A binding site that mixes charged side chains with exposed nonpolar ones poses an awkward chemical problem: an antibody has to cover the greasy parts without stripping water from charges it cannot pair. The target here was a TGS domain protein from unclassified Candidatus Bathyarchaeota, possibly just one domain of it, and the binder was an antibody Fv. All structures and binding effects below were computed, not measured.

Target sequence: MFKILNMIRVYTKEPGEREPSSKPFILRKDTTIMDLARQIHSDFYENFSYAKVWSKRLPFSPQKVGPAFILEDGDVVEIHTK

Starting Fv: VH: QVQLTESGPGLVAPSQSLSITCTVSGFSLTDYSVHWVRQPPGKGLEWLVVIYVSGITHYNSALKSRLSISKDNSKSQVFLKMNSLQTDDTAMYYCARNNVMDYWGQGTTLTVSS VL: DIELTQSPATLSVTPGDSVSLSCRASQSIFGSLHWYQQKSHESPRLLIKYAIQLMSGIPSRFSGSGSGTDFTLSINSVETEDFGMYFCQQNYNFTLTFGGGTKLEIK

A model of the two together, with the target as the first chain:
């Protein structure tokens, strides 16, 4: 019950791969795309360009979003660097 | 039913402080961020500040030195404080839910006049 | 801060006309641009999120387009209830900003 514990599960996807990671990052609510990028690798944080997000709350997935996009449980994120 | 309601003093003198409250219902402050936005009479919208679920805040850079935001999750209330009021702080003050602002309160008018 | 420039400032039209309102960002915000309508003496109302997504309950005569820096809100066959102010807003970065607004008024 991650919502009860204020934790969310977010999956990553490498550009060019068809499937997201099998193991999620366990993050707190209000975690941003930039916070996730920092946790994955410093190069993603330093060279961040945009992210593609698959999310149930979006009408179309993926959507290109910026560093301040707030993640939710079950989101899939593909980070793109410069 | 999602609802936000602002309440405040209405009229304050210059140099005093504003304290206004946003009371929310139909959703939890543990699930959604809340923003404050103001609108001077006959003018556009100006974003002021956000408080996120975790309590992390971000402020309009031009107003940051005068603004503070806090909340009480158990009372479903978000509080905005603004110091050193001037007449050009006269505006309608709104609270809104989420960073796409899908729900807005009706607003509360602040008049700063001597 | 990301500046949003709306044009024109005022648009005078007759009901039945089709119109386009412009919003231009000072840097790419991809699709992180949202449109609001504000009628006289009312709170703003979200019309379109993420540039193109029409919100539930908003008439289909409204549509959004654009990405990057240039965005358009289109209204096919303006109705009398559509007159008012229109604002764009970005949430790409941590500091949110609104455009200056476009007033849609009866000619």
């Amino acid at each position: 019950m991650f919502k009860i514990l204020n934790m969310i599960r977010v999956y990553t996807k490498e550009p060019g791969e068809r499937e997201p990671s099998s193991k999620p990052f366990i993050l707190r609510k209000d975690t941003t795309i930039m916070d996730l990028a920092r946790q994955i690798h410093s190069d993603f944080y330093e060279n961040f360009s945009y992210a593609k997000v698959w999310s149930k709350r979006l009408p179309f997935s993926p959507q290109k979003v910026g560093p301040a996009f707030i993640l939710e449980d079950g989101d899939v994120v593909e980070i793109h660097t410069k | 039913q999602v609802q936000l309601t602002e309440s405040g003093p209405g009229l304050v003198a210059p140099s005093q402080s504003l304290s206004i409250t946003c009371t929310v219902s139909g959703f939890s402050l543990t699930d959604y961020s809340v923003h404050w936005v103001r609108q001077p009479p006959g003018k556009g919208l100006e974003w002021l500040v956000v408080i996120y679920v975790s309590g992390i805040t971000h402020y309009n850079s031009a107003l940051k030195s005068r603004l503070s935001i806090s909340k009480d999750n158990s009372k479903s209330q978000v509080f905005l404080k603004m110091n050193s009021l001037q007449t050009d702080d006269t505006a309608m003050y709104y609270c809104a839910r989420n960073n796409v602002m899908d729900y807005w309160g009706q607003g509360t008018t602040l008049t700063v006049s001597s | 801060d990301i500046e949003l420039t709306q044009s024109p400032a005022t648009l005078s039209v007759t009901p039945g006309d089709s119109v386009s309102l412009s919003c231009r960002a000072s840097q790419s915000i991809f699709g992180s641009l949202h449109w609001y309508q504000q009628k006289s003496h009312e709170s703003p109302r979200l019309l379109i999120k993420y540039a193109i997504q029409l919100m539930s309950g908003i008439p289909s005569r409204f549509s959004g387009s654009g990405s990057g820096t240039d965005f358009t809100l289109s209204i096919n066959s303006v109705e009398t209830e559509d007159f008012g102010m229109y604002f764009c807003q970005q949430n790409y970065n941590f500091t949110l900003t609104f455009g200056g607004g476009t007033k849609l008024e009866i000619k």

Numbering runs sequentially along each chain, not by an antibody scheme. At the start, heavy-chain Y52 and V53 in CDR-H2 met target D30. Light-chain F30 lay against target Y50 and K64, CDR-L2 touched the region around target P59, and light-chain Y92 and F94 in CDR-L3 covered target V65 through A68. Each mutant was compared with the parent, meaning the best design up to that point.

Light-chain F30L+Q53S+N93Y was flagged for a predicted affinity loss. No reliable pose emerged. The replacements removed the ring lying on target Y50 and K64, shortened the side chain touching target P59, and added bulk near target A68. Any of these could have been responsible.

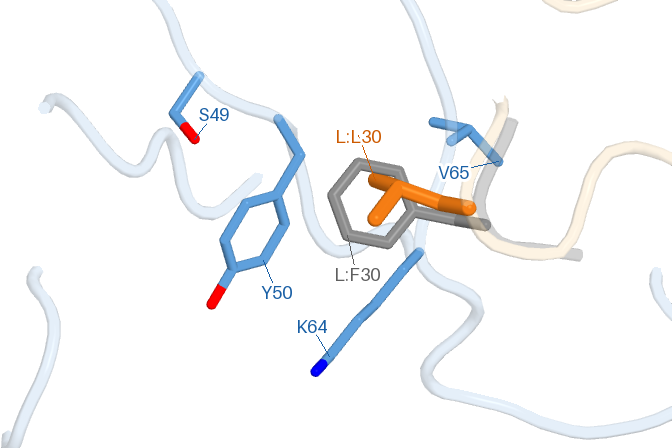
Light-chain F30L near target Y50 and K64, with the old side chain gray, the new one orange and target residues blue. In every panel, a dashed line is a polar contact in that particular model; a bond that most other predictions lack is treated as absent in the text.

With heavy-chain T30Q+S54Y and light-chain Y92V+F94R, predicted affinity fell sharply. The complex could not be modelled with confidence. Neither heavy-chain position had held a steady contact, whereas the two light-chain rings had covered target T32 and V65 through A68. Shrinking one and putting a charge in place of the other plausibly spoiled that largely nonpolar fit.

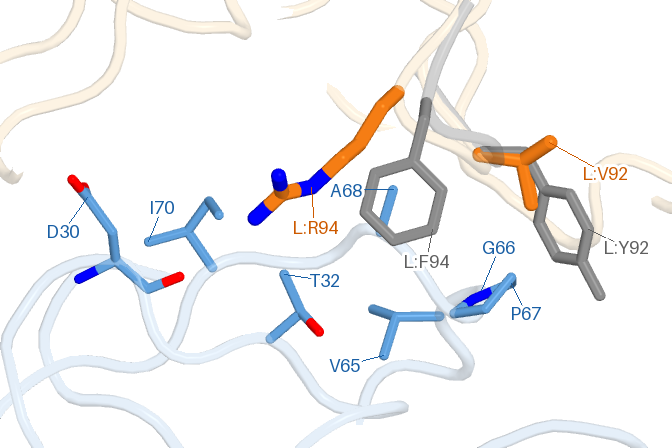
Light-chain F94R+Y92V overlaid on the parent's pose, near target T32 and V65 through A68.

For light-chain F30L+G31A+Y50R+F94W, the predicted call was much weaker binding. Again there was no trustworthy pose. Light-chain Y50 had rested on target L58 and F69, unpromising neighbors for arginine, and tryptophan may have been too large for the spot by target P67. With CDR-L1 also altered, the causes could not be separated.

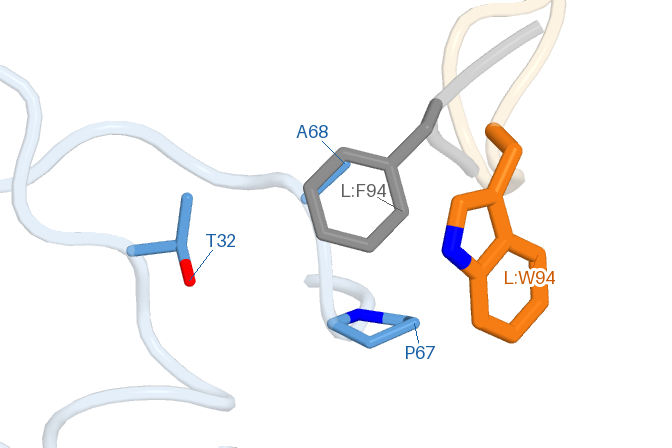
Light-chain F94W overlaid on the parent's pose, beside target T32, P67 and A68.

Heavy-chain T30D with light-chain Q53L+N93S drew a flag for lower predicted affinity. The new aspartate found no steady partner, leucine touched target P59 as glutamine had, and serine only grazed target P67 and A68. These nearly unchanged contacts did not explain the loss.

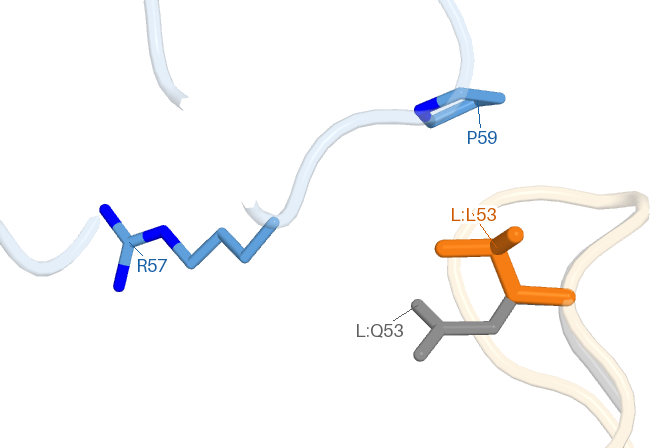
Light-chain Q53L near target R57 and P59, with the parent overlaid on the mutant's pose.

The mutant with heavy-chain T30W+Y52K and light-chain Y50H roughly maintained its predicted affinity. Lysine stayed against target D30 and added a hydrogen bond to its backbone, though no salt bridge. Histidine kept target L58 but lost target F69, and tryptophan made no lasting contact. A small gain and a small loss may have cancelled.

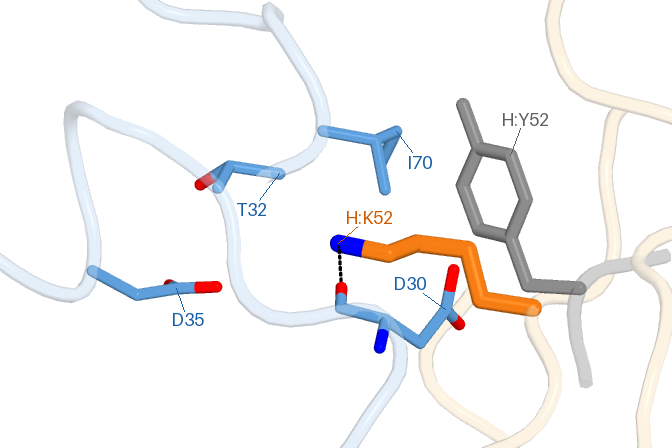
Heavy-chain Y52K near target D30, T32 and D35.

Light-chain F30Q, on its own, was predicted to reduce binding severely. The Fv no longer settled into a dependable pose. Phenylalanine had offered a flat, nonpolar face to target Y50 and K64, the latter carrying a long hydrocarbon stem below its charge. A flexible, polar amide was probably a poor substitute.

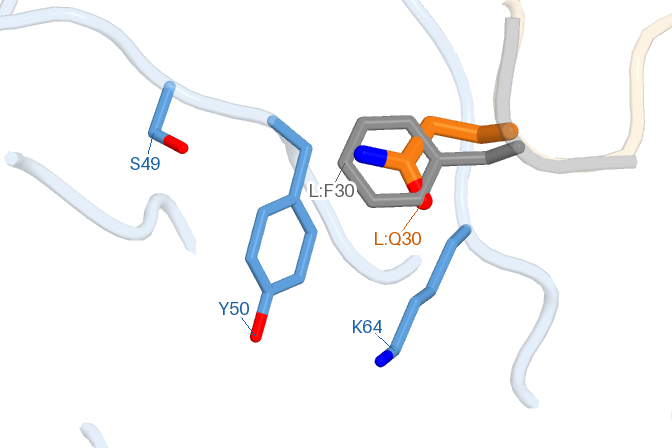
Light-chain F30Q overlaid on the parent's pose, beside target S49, Y50 and K64.

Heavy-chain S54T came up as a likely no-op for predicted affinity. Neither serine nor threonine engaged the target steadily from this CDR-H2 position, so the extra methyl group apparently had nothing to act on.

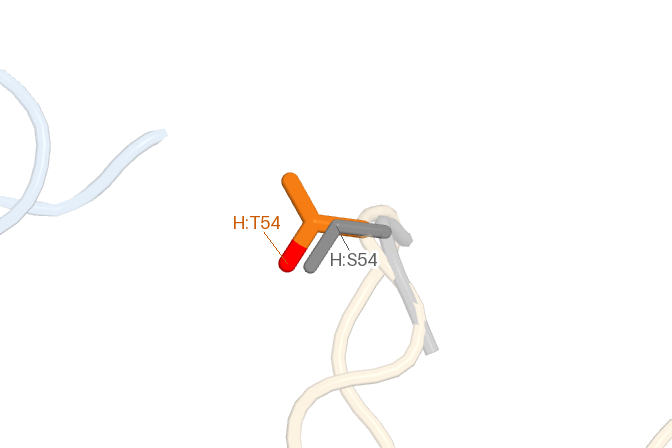
Heavy-chain S54T, with the parent overlaid on the mutant's pose and no target residue close enough to draw.

Heavy-chain Y52R increased predicted affinity and became the new parent. Tyrosine had simply leaned on target D30. Arginine kept that contact, hydrogen-bonded to the backbone and formed a salt bridge with the carboxylate, while light-chain Y50 picked up target Q63. The charge pair was the likely source of the gain. Lysine had not made it in the earlier mutant, perhaps because arginine's longer, forked side chain was better shaped for the job.

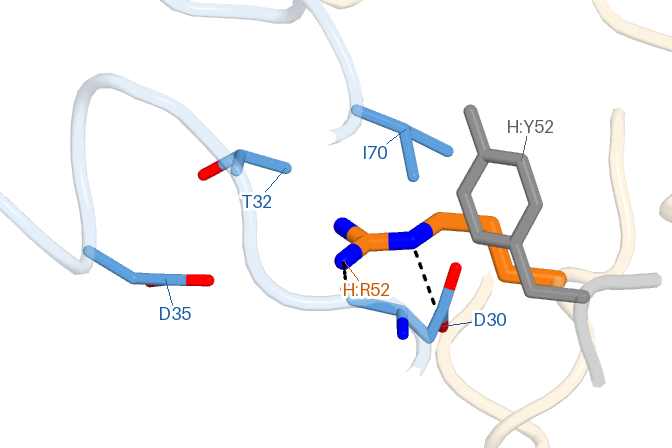
Heavy-chain Y52R near target D30, T32 and D35.

The prediction for heavy-chain V53I was essentially unchanged binding. Isoleucine extended the contact from target D30 to target K29, but heavy-chain T30 lost its backbone hydrogen bond to that lysine. It looked like an even trade, and the parent kept valine.

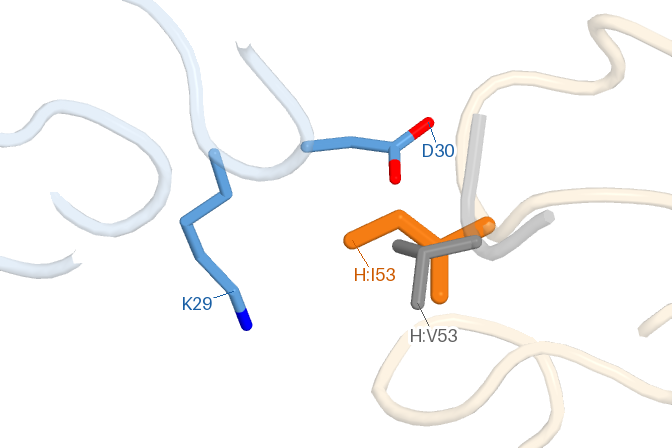
Heavy-chain V53I beside target K29 and D30.

Light-chain F30I raised a flag for a predicted drop in affinity. Isoleucine still touched target Y50 and K64, but light-chain Y92 lost target V65 and light-chain F94 lost target P67. Being nonpolar was evidently not enough; the ring's shape may also have helped seat the neighboring CDR-L3.

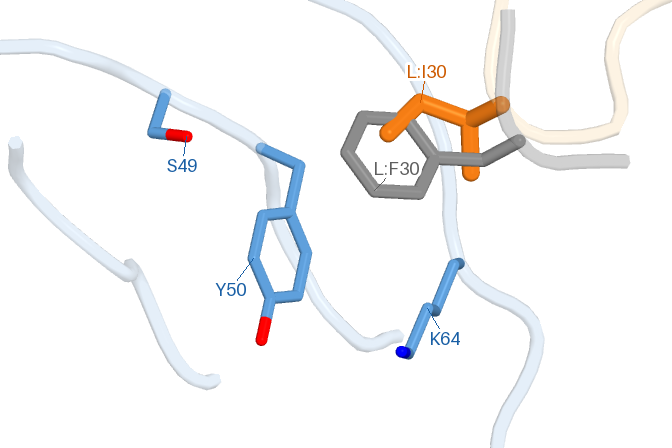
Light-chain F30I beside target S49, Y50 and K64.

Predicted affinity rose with heavy-chain S54Y and light-chain G31Q+Y50V, and this mutant took over as parent. In the arginine-bearing parent, heavy-chain S54 had been hydrogen-bonding to target D30. Tyrosine gave up those bonds to lie across target R28, K29 and D30. Light-chain Q31 reached target F60, where glycine had only brushed target Q63 and K64, and light-chain V50 also met target F60, replacing tyrosine's contacts with target Q63 and F69. Broader coverage of both patches may have helped, but no replacement was tested alone.

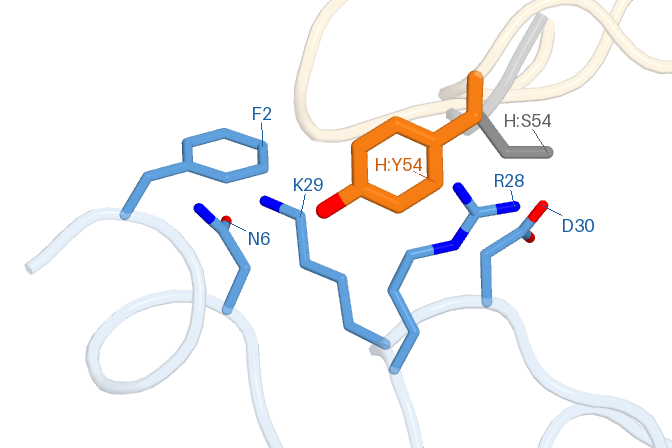
Heavy-chain S54Y near target R28, K29 and D30.

Heavy-chain T30S+V53T with light-chain S32I+F94T was predicted to bind far more weakly. No convincing pose was found. Light-chain F94 had been spanning target T32, M34, P67 and A68, a lot of surface for a small, polar threonine to cover. That made it a reasonable suspect, although added bulk near target K64 or the heavy-chain changes by target K29 and D30 could also have mattered.

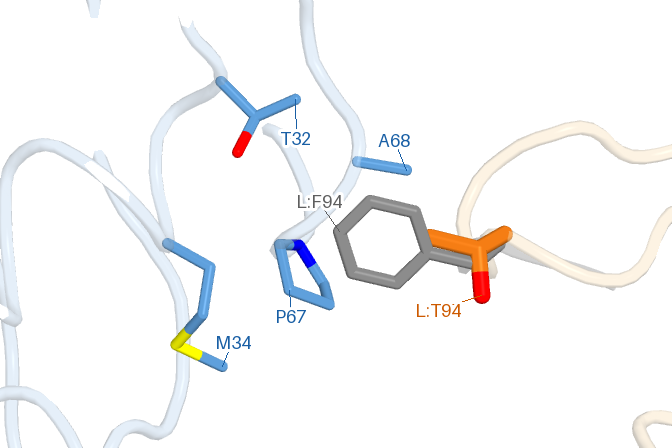
Light-chain F94T overlaid on the parent's pose, near target T32, M34, P67 and A68.

Heavy-chain N99Q with light-chain N93S+F94Y registered as about neutral for predicted affinity. Glutamine in CDR-H3 reached target I70 and hydrogen-bonded to the backbone of target A68, and serine settled against target P67. Tyrosine, however, kept only target A68 from phenylalanine's patch. Heavy-chain R52 and Y54 also lost packing against target D30, while heavy-chain V53 gained a backbone hydrogen bond to it. The contacts seemed to be redistributed with no net benefit.

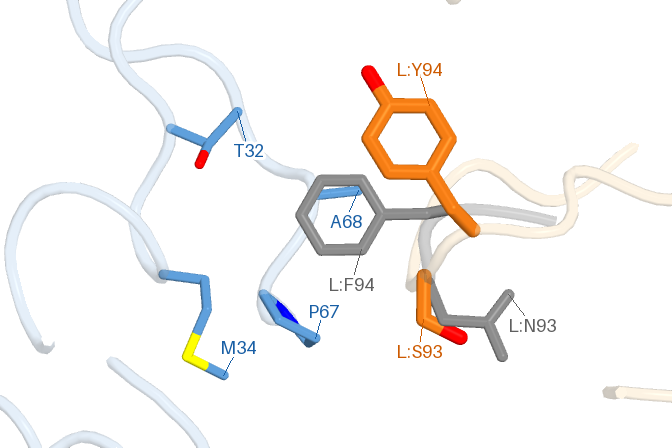
Light-chain F94Y+N93S near target T32, M34, P67 and A68.

Heavy-chain V53I, now in the parent carrying heavy-chain Y54, left predicted affinity about where it was. As before, isoleucine added contact with target K29 while heavy-chain T30 lost its backbone hydrogen bond there. The larger neighbor had not changed the bargain.

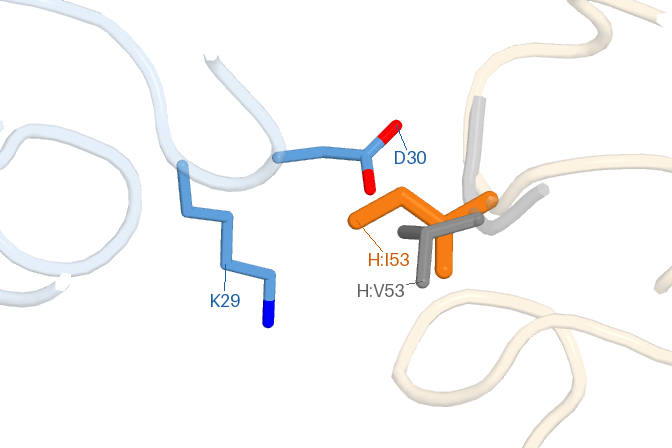
Heavy-chain V53I next to target K29 and D30.

For light-chain F30Y+Y92F+F94M, the computed verdict was reduced binding. Tyrosine at position 30 retained target Y50 and K64. Phenylalanine at 92 lost the hydrogen bond to the backbone of target S49 but kept the other contacts, while methionine at 94 held only target A68. Heavy-chain R52 and Y54 again lost packing on target D30 as heavy-chain V53 gained a backbone bond. Thinner coverage at light-chain 94 may have contributed, though the previous tyrosine there had shown similar thinning without a net loss.

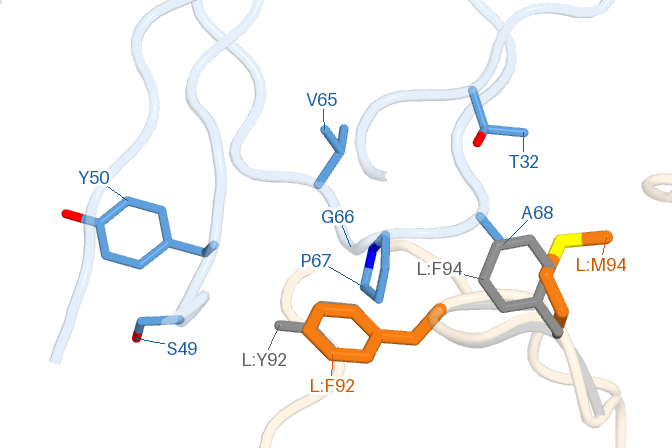
Light-chain Y92F+F94M near target T32, S49 and V65 through A68.

Light-chain F30M earned a flag for diminished predicted affinity. Methionine touched the same target Y50 and K64, so the contacts alone gave no explanation. A flexible chain may have paid more to hold still than a rigid ring did.

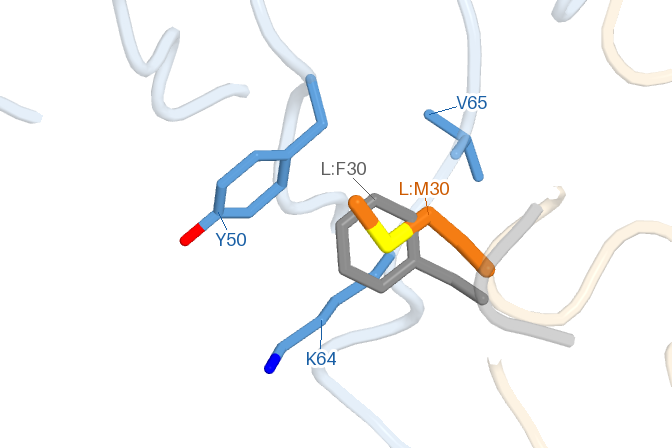
Light-chain F30M beside target Y50, K64 and V65.

Heavy-chain V53I with light-chain F30M+A51V+Y92F improved predicted affinity and replaced the parent. Isoleucine made its familiar trade at target K29, methionine stayed on target Y50 and K64, and valine, like alanine, had no steady target contact. Phenylalanine dropped the bond to target S49 but still covered target V65 through P67 and kept the backbone-to-backbone hydrogen bond with target A68. Light-chain Q31 gained a hydrogen bond to the backbone of target K64. Since F30M alone had hurt and V53I alone had been neutral, the gain presumably came from the other replacements or from the combination, perhaps through a subtle shift of CDR-L1.

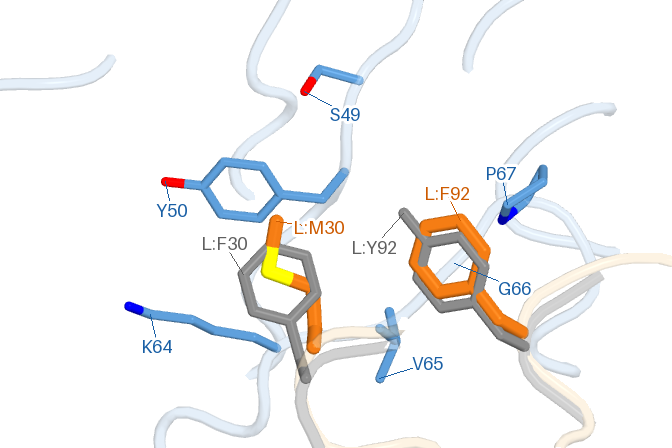
Light-chain Y92F+F30M near target S49, Y50 and K64 through P67.

That mutant was the best overall, with a confidently modelled interface and far better predicted binding than the start. It carried heavy-chain Y52R+V53I+S54Y and light-chain F30M+G31Q+Y50V+A51V+Y92F.

Final Fv: VH: QVQLTESGPGLVAPSQSLSITCTVSGFSLTDYSVHWVRQPPGKGLEWLVVIRIYGITHYNSALKSRLSISKDNSKSQVFLKMNSLQTDDTAMYYCARNNVMDYWGQGTTLTVSS VL: DIELTQSPATLSVTPGDSVSLSCRASQSIMQSLHWYQQKSHESPRLLIKVVIQLMSGIPSRFSGSGSGTDFTLSINSVETEDFGMYFCQQNFNFTLTFGGGTKLEIK

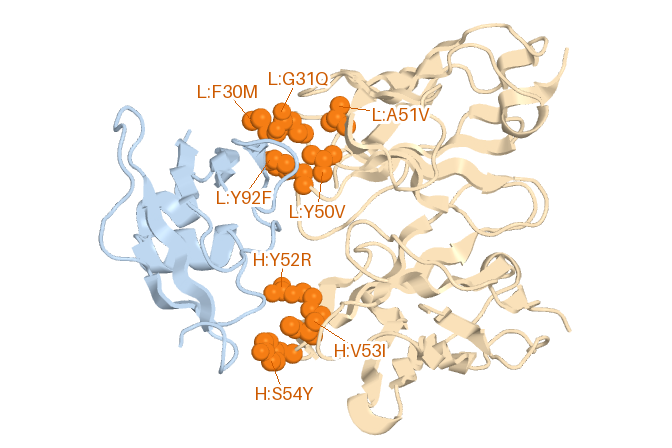
The final complex, with the target pale blue, the Fv pale orange and side chains that differ from the start as orange spheres.

For this target, the predictions favored charge pairing on the heavy-chain side and mostly nonpolar coverage on the light-chain side. Arginine at heavy-chain 52, paired with target D30, was the only replacement that helped by itself. Around it, the best design had heavy-chain D31 salt-bridged to target K29 and heavy-chain Y54 lying across target R28 through D30. Valine or isoleucine served at heavy-chain 53.

On the light chain, the predictions favored an aromatic ring at 92 over target V65 through P67, with its hydroxyl apparently dispensable, and phenylalanine at 94 over target T32, M34, P67 and A68. Glutamine at 31 and valine at 50, both against target F60, arrived together in an improved mutant. Position 30 called for a nonpolar side chain against target Y50 and K64: phenylalanine beat every single replacement tried, and methionine appeared in a gain only in combination. The clearest thing to avoid was polar glutamine there. Mutants with valine at light-chain 92, or arginine, threonine or tryptophan at light-chain 94, were also predicted to fare very poorly, though each carried other replacements too.